# Editing a minibinder against endonuclease YncB

Our target was endonuclease YncB, of the thermonuclease family, from Thiohalomonas denitrificans.

Target sequence: MVANAFHRMLFRWVVLLSLLFGSGVYAQSFGGLGFVRDDGSIGVGNRTVYLWGIHIPLEDETCFTFMRPVRCGPRPVLALSLKVEGFIRCRTMDTRPDGSIEAQCMTDGAPFAEGEDLASFLLKNGWAMARPEAPFEYHAQERVARHRNIGIWGIPQASRPGAPNR

Starting binder: MELKDFAEKLKEYKERFENGDMDAEELLDAIKDNFKDLDDVDEVIAELIDDFDDDDDDAELAIELFEEYLEFKLKKQQ

Co-folded model of the target and the binder:
């Protein structure tokens, strides 16, 4: 009789403690070598990662950001590929039905330097568009790139050696 | 300072800039100083505006950017 009552009281405390620990654990940080694919996803270990809060224009996609509709070309995904060097660290924001992950990912920082958010890098350089659900900071970075005609918002002069003046 | 106070200052600076009573350097310095004096400073936005040049194009961009920022933040406070 006493042993059963004590067991039930202890079990209730164990269940309550488990709820506290279980409900507080949504840490979805992971890291590894990043491998960028043609669809703008990043392979990190066994995970397929899409950068949360942005759209990366794909090579075949029609860009309406130029004076006339043209293919977006390979530069947005290429810019991501060149930026992803070595280890990246990602924080899961959502999981797609196919098991792929939407995440915010950062490069590793050098000593005395912070890493850079990959979505922010793409937005600031005009290689991505902020999605409606993105934080204002992503929209602000896109707005500056639009104003300065950077990347998909203009004609990048750095990608055309010997381009005519005008 | 509070967002409402920043909004009033931005409106004043915009009018003075458009009237020629402030140049781009004065406008940008005032916006940067006042934005960084907000009670809840957005560090990503603060870093973004630190890279602005002291020219009319970036002055106009800053006005537009911070008008949008205020619209967003004031709606969120409702």

Nothing was measured at the bench: every structure and every outcome here came from computation.

## Round 1: F52H and Y69R

We began with F52H and Y69R, which the calculation strongly disfavored. The binder's F52, in a loop, had rested on the target's V144, and its Y69, in helix 4, on the target's F136. The variant could not be placed reliably. Both edits brought more polar groups to greasy surfaces, a plausible cost, though either could have been responsible.

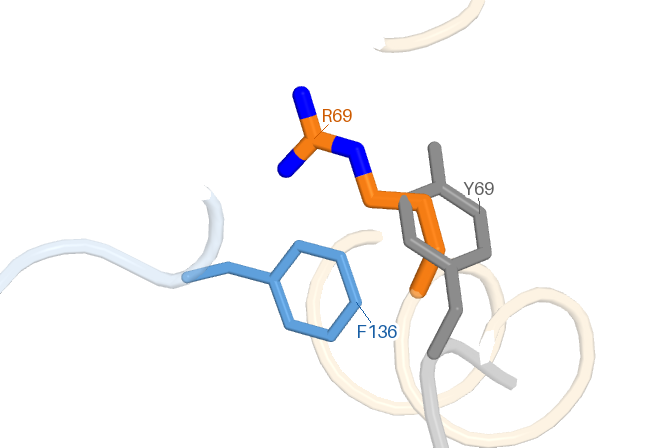
Y69R beside F136, with the old side chain in gray, the new one in orange and the target in blue. These views use one predicted model apiece and draw its polar contacts as dashes; some don't hold up in repeat predictions, and the text doesn't count them.

## Round 2: V44K and Y69M

Together, V44K and Y69M left predicted binding about the same. In helix 3, K44 kept valine's contact with the target's E137 and added a salt bridge to its D117. M69 lay against the target's F136, as tyrosine had, so a ring seemed dispensable there. With small gains and losses elsewhere and no net benefit, the starting design remained the incumbent.

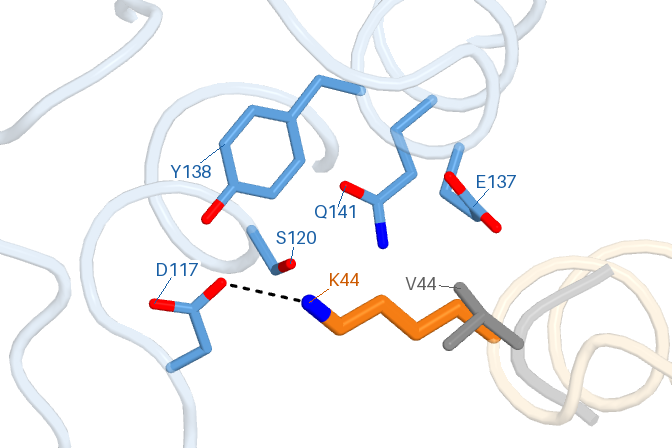
V44K with target residues including D117 and E137.

## Round 3: D57N and E64Y

D57N with E64Y, both in helix 4, gave a poorer predicted binder. D57 had made a backbone hydrogen bond to the target's H147, which N57 only grazed. Y64 leaned on the target's R143 and hydrogen-bonded to it, but gave up glutamate's salt bridge. Either loss might explain the drop.

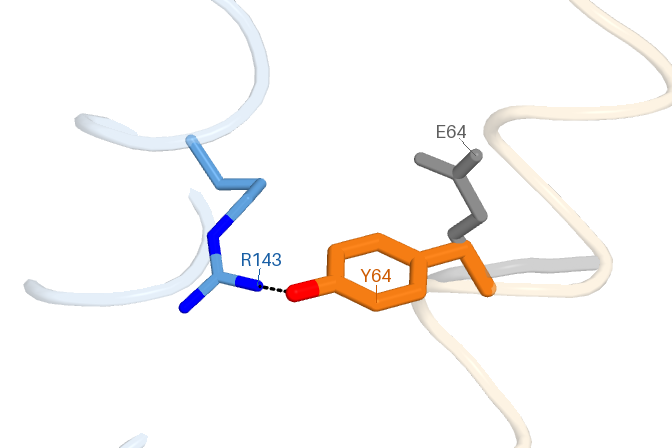
E64Y and the target's R143.

## Round 4: F72V

The single edit F72V was expected to enhance affinity, and it entered the incumbent. That may sound odd, since F72, in helix 4, had pressed against the target's F136, and valine hardly reached it. But next door, the binder's K73 gained a salt bridge with the target's E137. Perhaps removing the bulky ring let this end of the helix settle more comfortably.

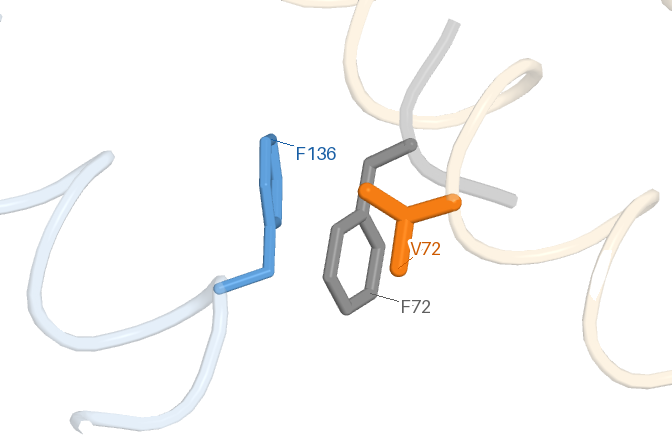
F72V and the target's F136.

## Round 5: L48Q and D58N

Next came L48Q and D58N, predicted to diminish binding sharply. The binder's L48, in helix 3, had nestled against the target's A140, Q141 and V144. Its D58, in helix 4, had hydrogen-bonded to the target's H147 and paired with R148. No dependable complex emerged, probably because a nonpolar anchor had turned polar, a useful charge had vanished, or both.

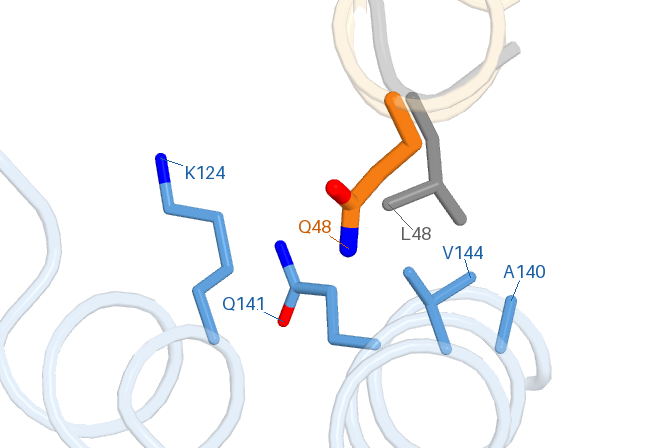
L48Q among the target's K124, A140, Q141 and V144.

## Round 6: D42Y

D42Y, on its own, was heavily disfavored by the calculation. The binder's D42 sat in a loop against the target's E137, acid beside acid, so you might have expected its removal to help. Yet tyrosine found no lasting contact, and the binder's I45 and K73 both lost touch with E137. The aspartate may have been shaping the loop just ahead of helix 3.

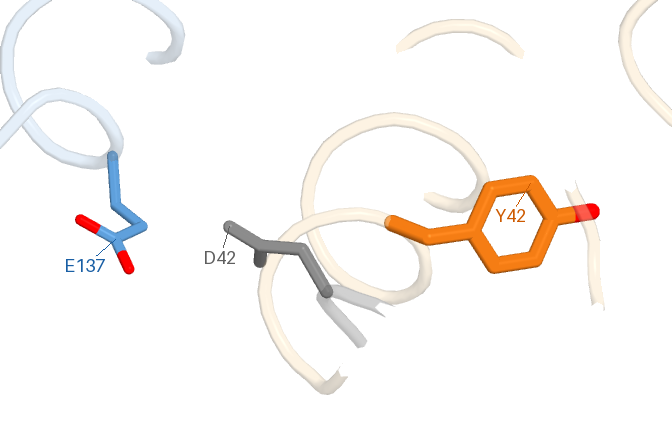
D42Y and the target's E137.

## Round 7: D51N and L65R

Combining D51N and L65R made a far poorer predicted binder. In helix 3, D51 had formed a backbone hydrogen bond with the target's R148; in helix 4, L65 had lain on the target's F136 and A140. The variant's position was too uncertain to read contacts from. I would suspect arginine, long and charged on a nonpolar patch near the target's R143, but it was never tried alone.

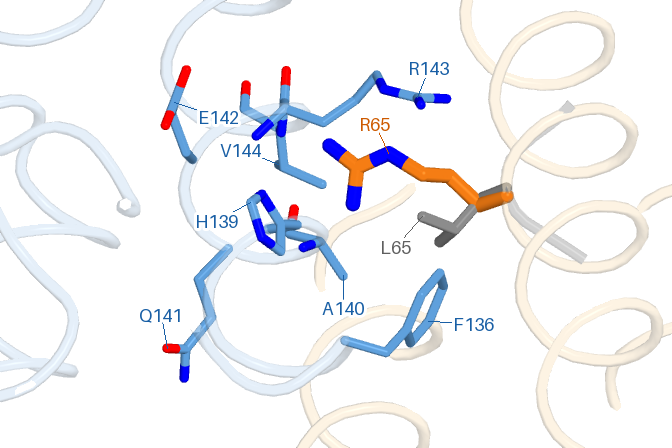
L65R, laid onto the earlier design's pose, with target residues including F136, A140 and R143.

## Round 8: E64M and Y69T

E64M and Y69T were expected to reduce affinity greatly. In this incumbent, E64 only brushed the target's R143, while Y69 still covered its F136. The new design had no trustworthy placement. Threonine may have been too short to reach where tyrosine and methionine had, though losing an acid near R143 could also have mattered.

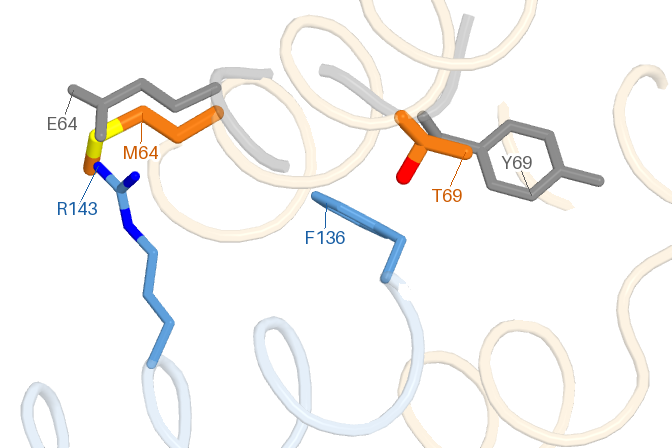
E64M and Y69T with the target's F136 and R143.

## Round 9: D29E and D57S

The calculation favored D29E with D57S, and both were carried forward. Position 29, in helix 2, had no consistent target contact before or after. D57 had by now been only skimming the target's H147, whereas serine hydrogen-bonded to it. The binder's E47 also gained a salt bridge to the target's K124. Serine's small hydroxyl offered the more direct explanation, but the two edits were not separated.

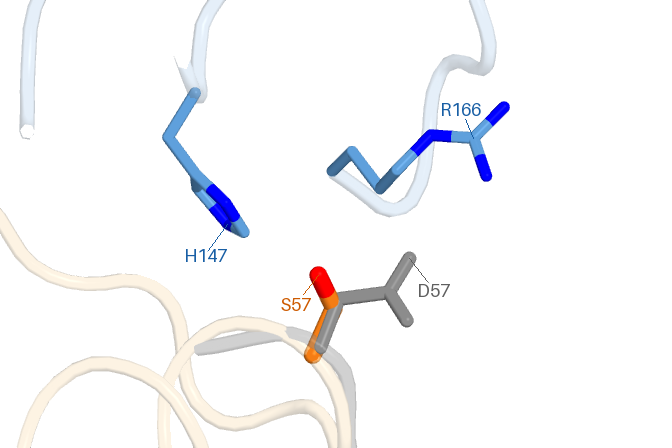
D57S with the target's H147 and R166.

## Round 10: D53G and L61V

With D53G and L61V, binding was predicted to diminish. Loop position 53 scarcely met the target's R148 either way. In helix 4, V61 still touched the target's R143 and H147, as leucine had, but the binder's S57 lost its hydrogen bond to H147, and its E64 lost a salt bridge to R143. A shorter side chain or a floppier loop could have shifted the helix.

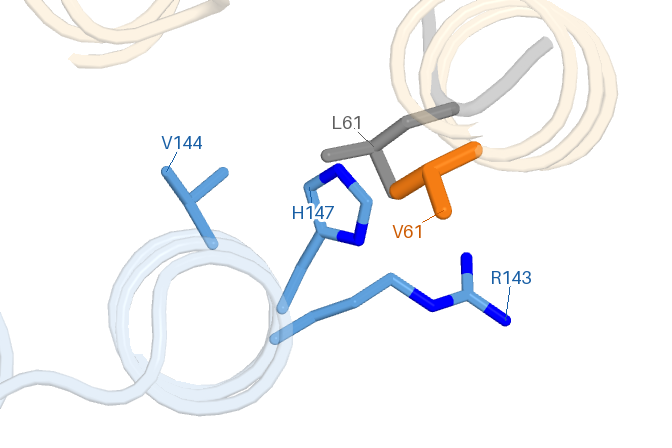
L61V with the target's R143, V144 and H147.

## Round 11: I45K and L61Y

I45K plus L61Y was strongly disfavored by the calculation. The binder's I45, in helix 3, had fitted against the target's F136 and E137, and its L61 against R143 and H147. No convincing arrangement was found afterward. Lysine might have paired with E137 but would have covered F136 poorly, and tyrosine may have been too large for leucine's place.

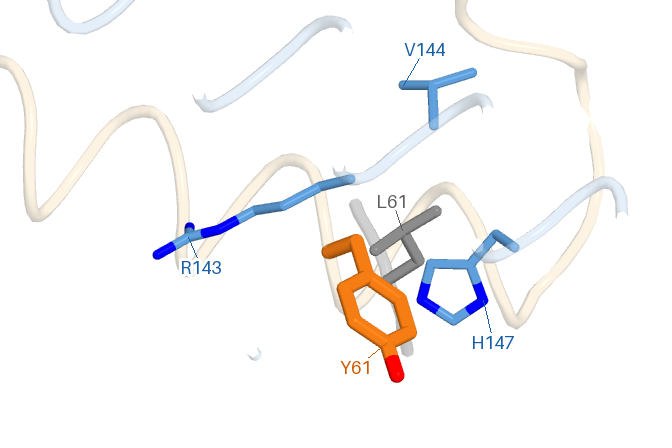
L61Y with the target's R143, V144 and H147.

## Round 12: I45T and L61I

The same positions then received I45T and L61I, again yielding a much poorer predicted binder with no reliable placement. Threonine offered less nonpolar surface for the target's F136. Isoleucine kept leucine's size but branched nearer the backbone, which may have suited the target's R143 and H147 less well. Even chemically modest edits could be costly in combination.

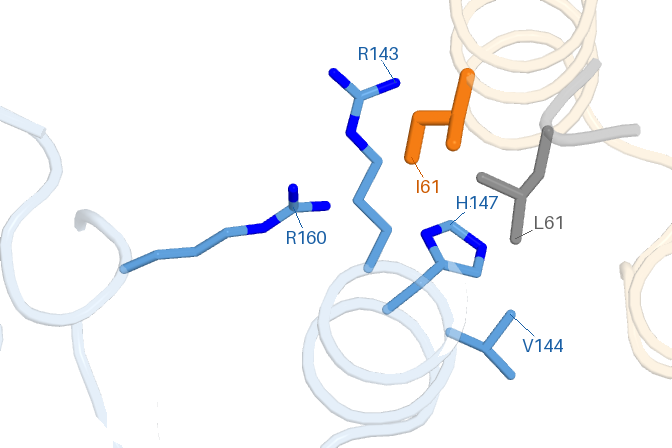
L61I with the target's R143, V144, H147 and R160.

## Round 13: E47K and L48V

A steep reduction in affinity was expected from E47K and L48V, both in helix 3. The first turned the salt-bridge partner of the target's K124 into a like charge. The second shortened the leucine that had spanned the target's A140, Q141 and V144. The modelled complex was too uncertain to show whether repulsion or lost packing mattered more.

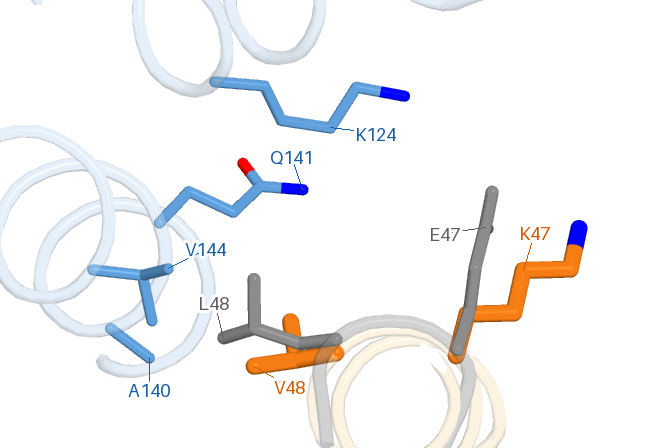
L48V and E47K with the target's K124, A140, Q141 and V144.

## Round 14: D42N and L61V

D42N alongside L61V was predicted to diminish binding severely. N42 stayed against the target's E137 and traded charge repulsion for a hydrogen bond, but the binder's K73 lost its bridge to E137, just as with D42Y. V61 kept the target's H147 and let go of R143. The fall exceeded that with L61V in round 10, hinting that the aspartate at 42 was useful.

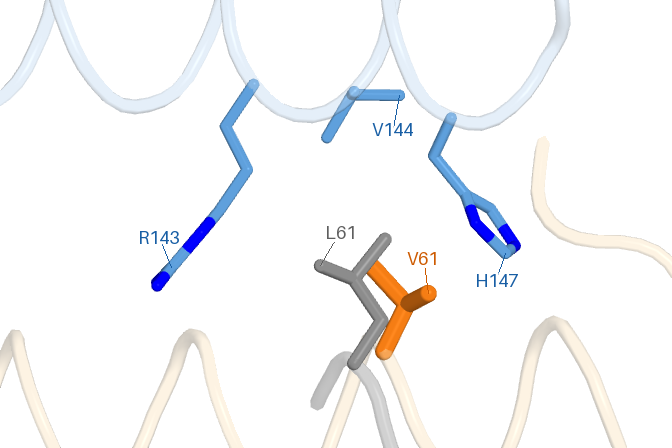
L61V with the target's R143, V144 and H147.

## Round 15: L65V

L65V alone produced a poorer predicted binder. Leucine had sat firmly on the target's A140, while valine only grazed F136, A140 and R143. The binder's D58 also lost its hydrogen bond to the target's H147. Being nonpolar was apparently not enough here; the side chain needed reach.

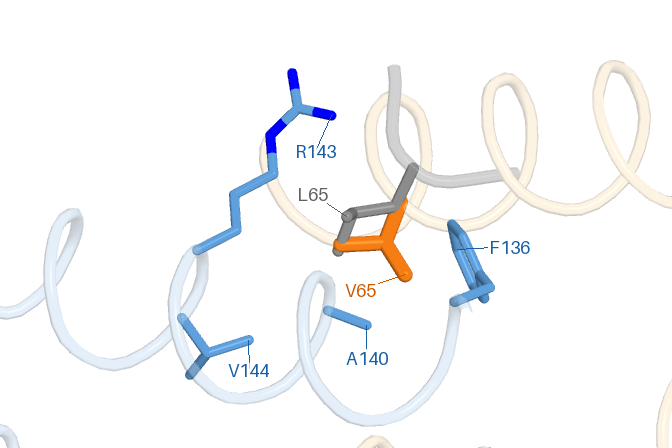
L65V with the target's F136, A140, R143 and V144.

## Round 16: F66M and L70T

F66M and L70T were predicted to boost binding, and both joined the incumbent. Neither helix 4 position held a steady contact with the target, before or after, so the contacts did not explain the gain. A change in the binder's own packing was one possibility.

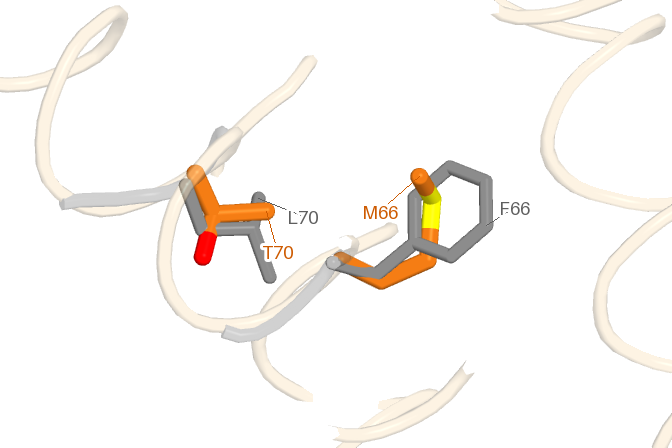
F66M and L70T, with no target residue close enough to be drawn.

## What the predictions favored

The best design came from round 16 and carried D29E, D57S, F66M, L70T and F72V. It was a far better predicted binder than the start, with a confidently modelled interface.

Final binder: MELKDFAEKLKEYKERFENGDMDAEELLEAIKDNFKDLDDVDEVIAELIDDFDDDDSDAELAIELMEEYTEVKLKKQQ

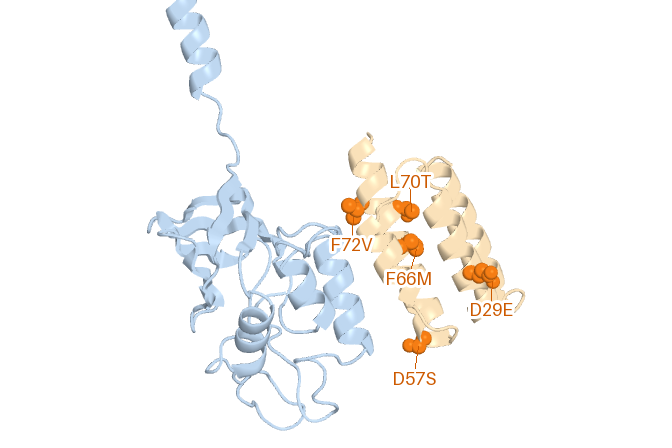
The final complex, with the target in pale blue, the binder in pale orange and the side chains that differ from the start as orange spheres.

So what did this target want? The predictions favored nonpolar side chains along its helical surface: the binder's I45 and Y69 on the target's F136, L48 and L65 around A140, F52 on V144, and L61 against R143 and H147. Methionine seemed tolerable at 69, and valine was preferred to phenylalanine at 72.

Around that core, the favored design matched the target's charges, with the binder's E64 and E68 facing R143, D58 facing R148, and K73 facing E137. A small hydrogen-bonding serine at 57 met the target's H147.

The predictions argued against shortening the core leucines, putting polar or charged groups on the nonpolar patch, and removing acids that faced the target's basic residues, though most of that evidence came from paired edits. They also favored keeping the binder's D42, despite the like charge of the target's E137 beside it.